# Nanobody variants against a nuclear transport factor 2 family protein

Target, a nuclear transport factor 2 family protein from a Betaproteobacteria bacterium: MTGEATMNEVLLAERALYRAMIDKDFAALERILAPDLVYAHSTAVAETKQEYLAGVAAGLYDYESIVSHDVRVRVHAPVALIDGVCDMRVGAKEQPKDLIHLLFVLVWVNVDGAWRLEHRHAIRIKAE

Starting nanobody, numbered sequentially along the chain: QVKLEESGGGSVQAGGSLRLSCAASGHIDSDYAWGWFRQVPGKEREGVARISRSDGSTWYADSVRDRFTISQDNAKNTVYLQMNSLKLEDTAIYYCTLGEVGDGPILEEEIVWGQGTQVTVSS

Structure prediction before any mutation:
Amino acid sequence: MTGEATMNEVLLAERALYRAMIDKDFAALERILAPDLVYAHSTAVAETKQEYLAGVAAGLYDYESIVSHDVRVRVHAPVALIDGVCDMRVGAKEQPKDLIHLLFVLVWVNVDGAWRLEHRHAIRIKAE
Amino acid sequence: QVKLEESGGGSVQAGGSLRLSCAASGHIDSDYAWGWFRQVPGKEREGVARISRSDGSTWYADSVRDRFTISQDNAKNTVYLQMNSLKLEDTAIYYCTLGEVGDGPILEEEIVWGQGTQVTVSS
């Protein structure tokens, strides 16, 4: 498998993750999220997989759109890193939604041919 | 400590307009957003409008979309709510807020609230 092919696989995994988050596709989220996931939100709260999924189910994170750009992939098999900028429109269900701009990193681990999300970390891009 | 003071509330006939203002004392980071909530006695507070201080992006509740406009003046640390085509059901206490913008859980105790201003719409 070429380095370009591995990078493309990880970019496809990122897209699948965002689609699952927006669609609240729990079957996909269960497959994509690693059992020992750390999900660190831009509000300085870090959650486990179970806490994050419970939050999605409870409507704490109701995603309207998630678009990444300026993305870089770095492969250190079986680990891959994606970092870049993410524009996300989100808020709690039936509450105001904000369009936020994030610097983010995703840490992916390949387990038996499948990329699983091990760590997500994001901070807000602040205006000057 | 940031404090919020609302003004501009009052009585108006249905179909009329009002403009609410809210001024903040102290420094506000650009990663905060202004909000307007309203509460009818005996009911839960509901979000009305929100504007990001960093990029000016807005959100409106469906019940007020196209009738209300939120805007801000960063030089004056002030947020506004222009309320047009007012209806009887718009009668409420209106609160301005400041809260952090982010993708995680929002803790209610971290939201700054004004004391509220009464808006009364009559037929």

All structures and outcomes here are computed predictions, unverified by experiment.

## 1. S54R

Entry for S54R: relative to the starting design, predicted binding improved. In CDR2, Ser54 had only grazed the target's Arg124 and Ala127. Arg54 hydrogen-bonded to the backbone of target Ile125 and packed against Ala127, so its longer reach probably helped. This variant became the template.

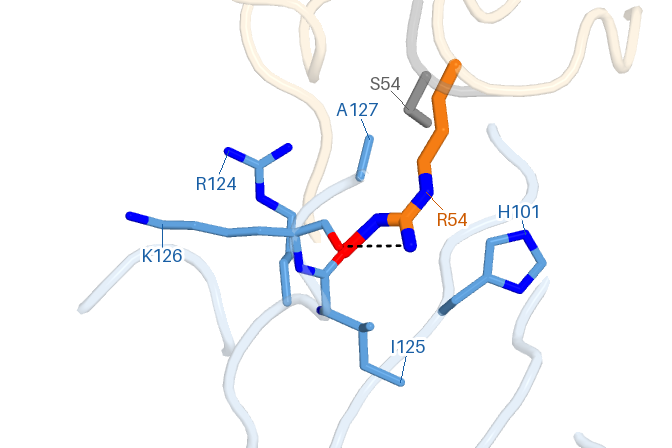
S54R near target Arg124, Ile125 and Ala127, with the old side chain gray, the new one orange and target residues blue. Dashes in these pictures mark polar contacts in a single prediction; some don't hold up in repeat predictions, and the text doesn't count them.

## 2. R54S and D103E

With R54S and D103E in place, the modelled binder appeared to underperform the template. The reversion removed position 54's contacts with target Ile125 and Ala127. In CDR3, Glu103 kept aspartate's salt bridge to target Arg120 and most of its hydrogen bonds, but lost the one from its own backbone to Ser42. Undoing S54R could have explained the decline alone, leaving glutamate's effect uncertain.

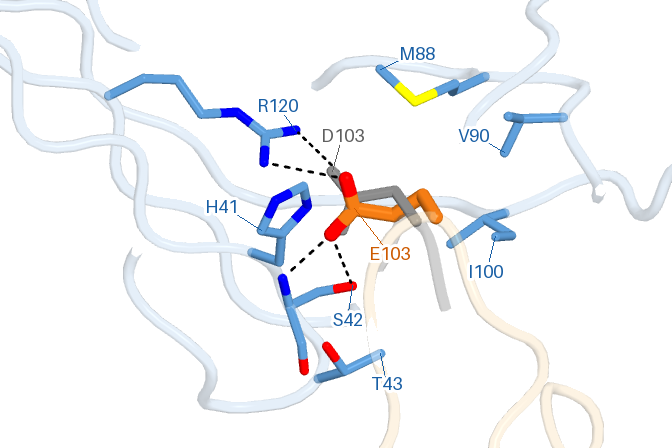
D103E among target His41, Ser42, Met88 and Arg120.

## 3. W59I and P105Q

W59I with P105Q was a predicted loss for binding. In CDR2, Trp59 had lain against target Gln95, Pro96 and Lys97; the smaller isoleucine traded Gln95 for Asp98. In CDR3, Pro105 had packed against target His41, Val45 and Tyr61, with a backbone hydrogen bond to Thr43, whereas glutamine met only Leu60. Losing either ring could have been costly.

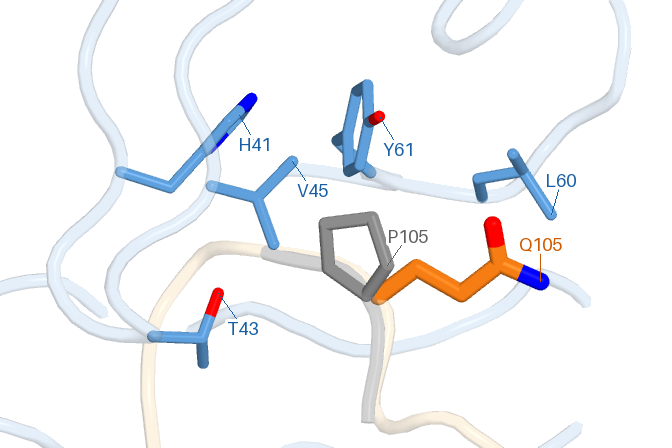
P105Q near target His41, Thr43, Val45, Leu60 and Tyr61.

## 4. W34Y and I106L

After W34Y and I106L, the predicted affinity was lower. Neither aromatic residue at CDR1 position 34 held a steady target contact. In CDR3, leucine lost Ile106's faint touch on target Thr43, while binder Arg54 gained packing against target His101. These small changes did not explain the result.

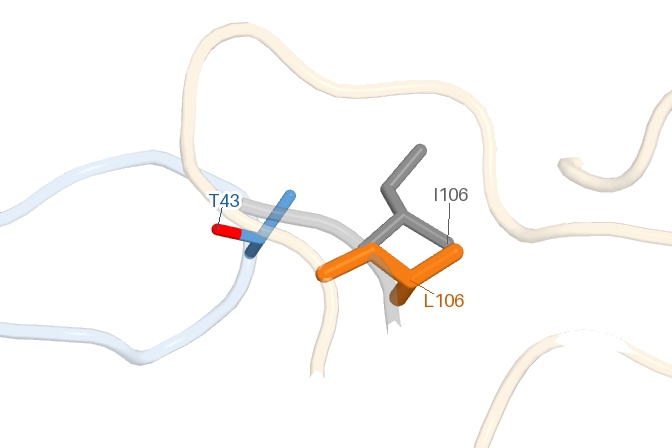
I106L beside target Thr43.

## 5. V101L

The V101L variant was predicted to bind more loosely than the template. In CDR3, leucine kept valine's packing on target Asp98 and backbone hydrogen bond to Arg124, but lost Ile100. Binder Arg54 left target Ile125 and Ala127 for His101, and binder Asp55 came near the like-charged target Asp98. The larger side chain may have shifted the fit unfavorably in this template.

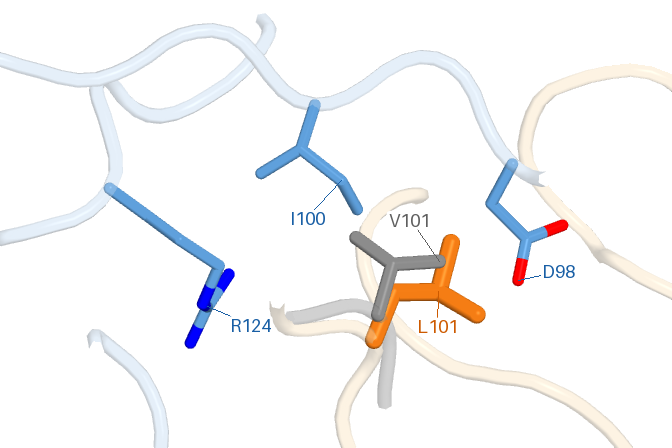
V101L near target Asp98, Ile100 and Arg124.

## 6. D55E and G99Y

The variant with D55E and G99Y gained predicted affinity. In CDR2, Asp55 had just brushed target His101. The longer glutamate formed a salt bridge with target Arg89 and a hydrogen bond to the Leu99 backbone, although it sat near the negative Asp98. CDR3 position 99 made no steady contact as glycine or tyrosine. Elsewhere, binder Leu107 gained packing on target Val45, and Arg54 lost its hold on Ile125 and Ala127.

The salt bridge was a plausible cause, but tyrosine might also have stiffened the loop. Both substitutions entered the template.

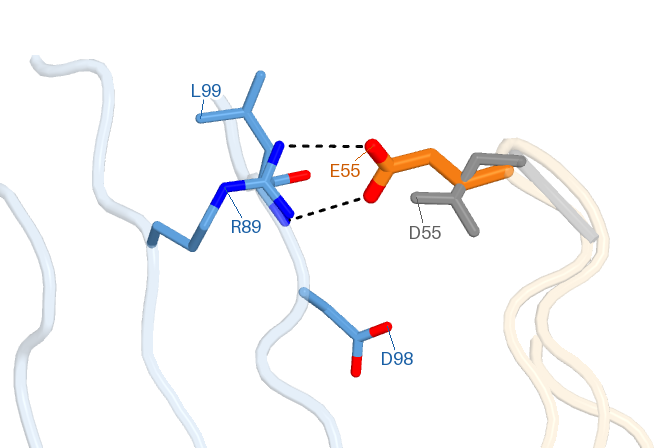
D55E near target Arg89, Asp98 and Leu99, with the old binder laid onto the new pose.

## 7. G104P

Entry for G104P: relative to the template, predicted binding deteriorated sharply. Gly104 in CDR3 had only skimmed target His41, Thr43 and Tyr61, yet with proline the model could not place the binder reliably. Proline restricts backbone angles and lacks an amide hydrogen, so it may have distorted the loop beside binder Asp103.

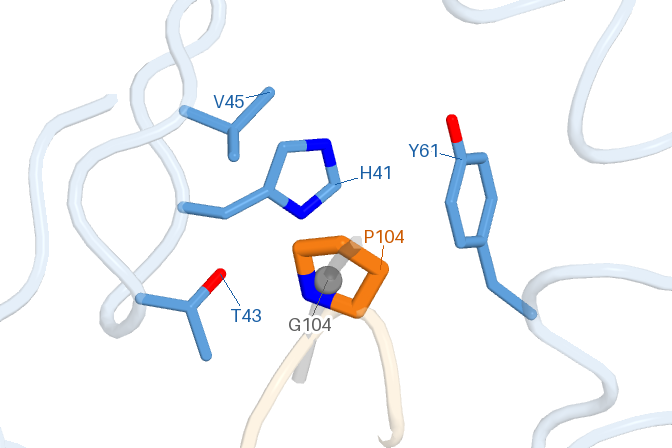
G104P near target His41, Thr43, Val45 and Tyr61.

## 8. R54N and P105V

With R54N and P105V in place, the modelled binder appeared to fall short of the template. Position 54 touched the target only lightly before and after. Val105 retained the backbone hydrogen bond to target Thr43 and packing on Tyr61, but exchanged His41 and Val45 for Leu60. Binder Glu55 also lost its bond to target Leu99. As with glutamine, proline's fit was not reproduced, though neither replacement was tested alone.

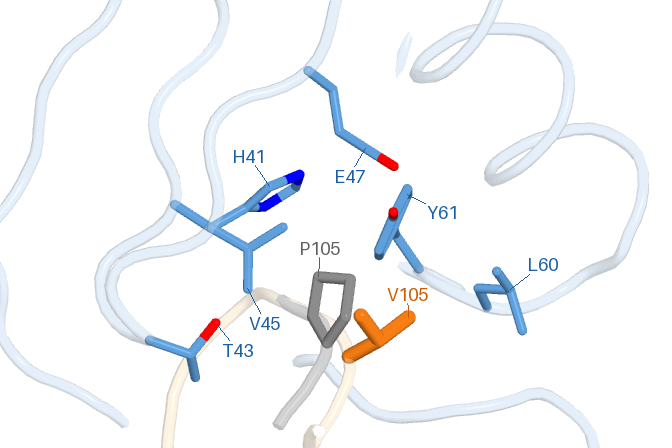
P105V near target His41, Thr43, Val45, Leu60 and Tyr61.

## 9. S30K and E55H

S30K with E55H was a large predicted loss for binding, and no dependable pose emerged. Ser30 in CDR1 had no steady contact in this template, whereas Glu55 had paired with target Arg89. Histidine lacks the negative charge for that pairing, and lysine added a positive one. Either could have contributed.

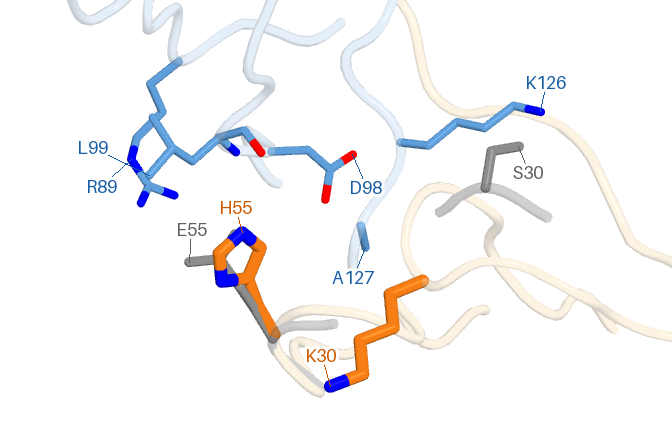
E55H and S30K near target Arg89, Asp98, Leu99, Lys126 and Ala127, with the variant laid onto the earlier pose.

## 10. V101L and E110I

After V101L and E110I, the predicted affinity was lower. Leu101 again kept target Asp98 and lost Ile100, while CDR3 position 110 had no steady contact either way. Binder Leu107 gained packing on target Gly91 and Ala92. However, binder Asp31 lost packing on target Arg124, Glu55 lost its bond to Leu99, and binder Glu108 took Glu55's place near the like-charged Asp98. These shifts may together have outweighed the new packing.

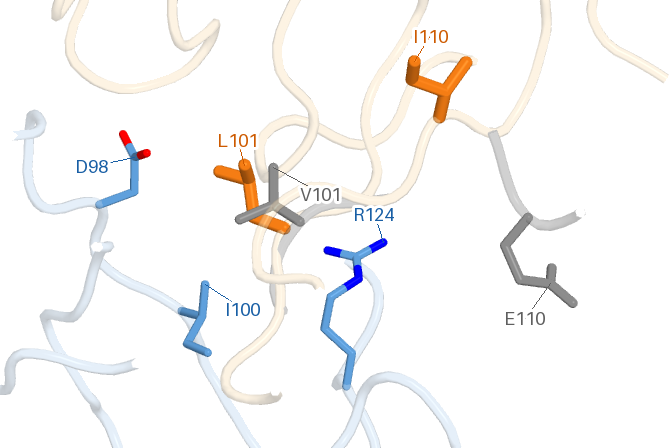
V101L and E110I, with target Asp98, Ile100 and Arg124.

## 11. D103L

The D103L variant was predicted to bind far more loosely than the template, with no trustworthy placement. Asp103 had packed against target His41 and Met88, hydrogen-bonded with His41 and Ser42, and formed a salt bridge with Arg120. Leucine has a similar shape but no polar side-chain atoms, suggesting that filling the space was insufficient.

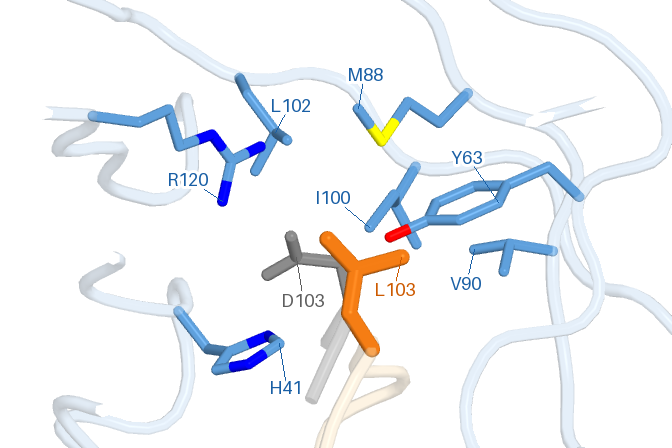
D103L among target His41, Met88, Leu102 and Arg120.

## 12. D103G

The D103G variant lost much of its predicted affinity. Glycine made only glancing contacts with target His41, Tyr61, Tyr63, Val90 and Ile100. Even the backbone hydrogen bonds disappeared, suggesting that aspartate's side chain had held the loop in position to make them.

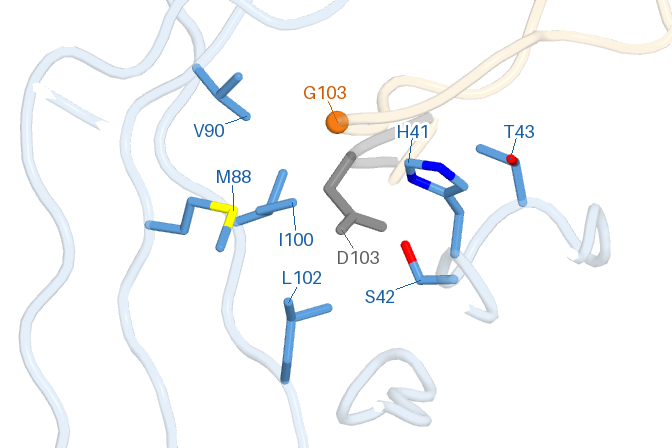
D103G near target His41, Ser42, Val90 and Ile100.

## 13. D103R and P105T

Entry for D103R with P105T: predicted binding deteriorated steeply, and the pose was unresolved. Arginine put a bulky positive group where aspartate had paired with target Arg120, and threonine removed the ring that had rested on His41, Val45 and Tyr61. The charge reversal was the likelier cause, given the single substitutions at 103.

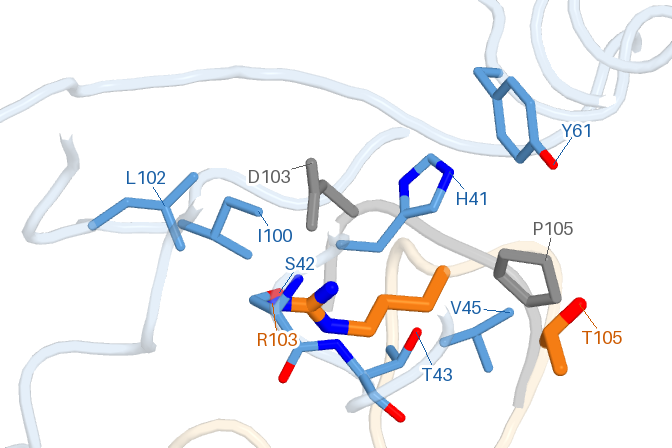
D103R and P105T near target His41, Ser42, Val45 and Tyr61, with the variant laid onto the earlier pose.

## 14. D103N

With D103N in place, the modelled binder appeared to underperform the template by a wide margin, and no credible pose was found. Asparagine is close to aspartate in size and can hydrogen-bond, but it is neutral. This was the clearest indication that the site beside target Ser42 and Arg120 favored a carboxylate.

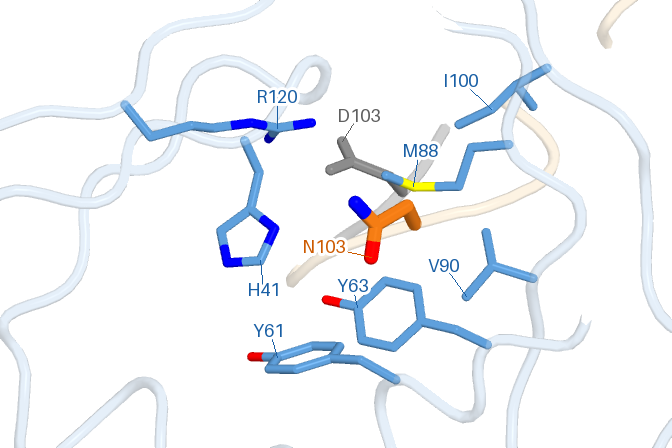
D103N among target His41, Met88, Ile100 and Arg120.

## 15. D31T and V101L

D31T with V101L was a predicted gain for binding. In CDR1, threonine gave up Asp31's salt bridge to target Arg124 and only brushed Ile125 and Ala127. Leu101 again lost target Ile100, but its backbone hydrogen-bonded to Arg124, as did that of binder Glu100. Binder Ser57 gained a hydrogen bond to target Asp98, and Asp103 gained packing on Leu102.

Since V101L had fared worse twice before, removing Asp31 may have freed Arg124 to engage CDR3. D31T was never tested alone, so the gain belonged to the pair. Both were kept.

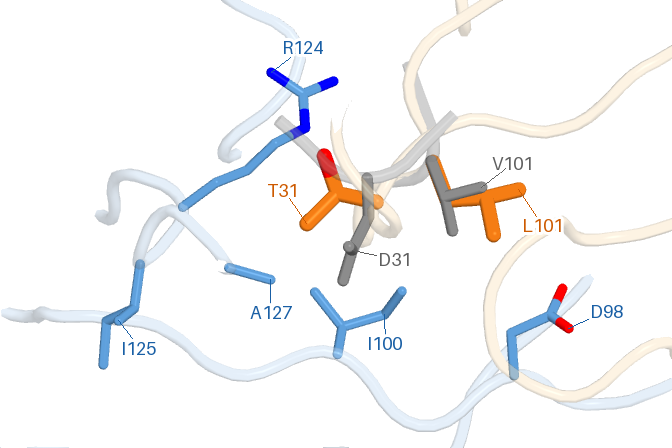
V101L and D31T near target Asp98, Ile100, Arg124, Ile125 and Ala127.

## The final design and the target's preferences

The last variant was the best overall. It carried D31T, S54R, D55E, G99Y and V101L, had a confidently modelled interface, and was predicted to bind far better than the starting design.

Final sequence: QVKLEESGGGSVQAGGSLRLSCAASGHIDSTYAWGWFRQVPGKEREGVARISRREGSTWYADSVRDRFTISQDNAKNTVYLQMNSLKLEDTAIYYCTLYELGDGPILEEEIVWGQGTQVTVSS

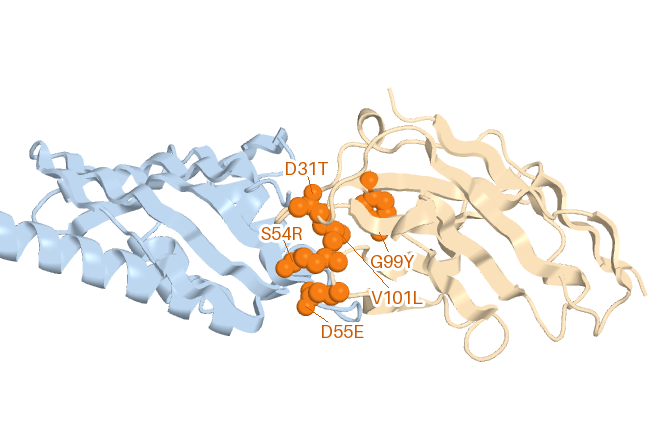
The final complex, with the target pale blue, the binder pale orange and side chains that differ from the start as orange spheres.

The predictions favored, above all, aspartate at binder position 103, meeting target His41, Ser42 and Arg120. Beside it they favored a flexible Gly104 and a compact Pro105 against target His41, Val45 and Tyr61. Leucine at binder 101 was favored only alongside Thr31, in a pose where binder Glu100 formed a salt bridge with target Arg124.

In CDR2, the favored design paired an acidic Glu55 with target Arg89 and a basic Arg50 with target Asp98, and laid the aromatic Trp59 over Gln95 and Pro96. Arginine beat serine at 54, though its partner ended up being the target's Leu99 backbone.

The predictions argued most strongly against a neutral residue at 103 or proline at 104. On evidence from paired substitutions only, they also discouraged a positive charge at 103 and replacing Glu55, Trp59 or Pro105.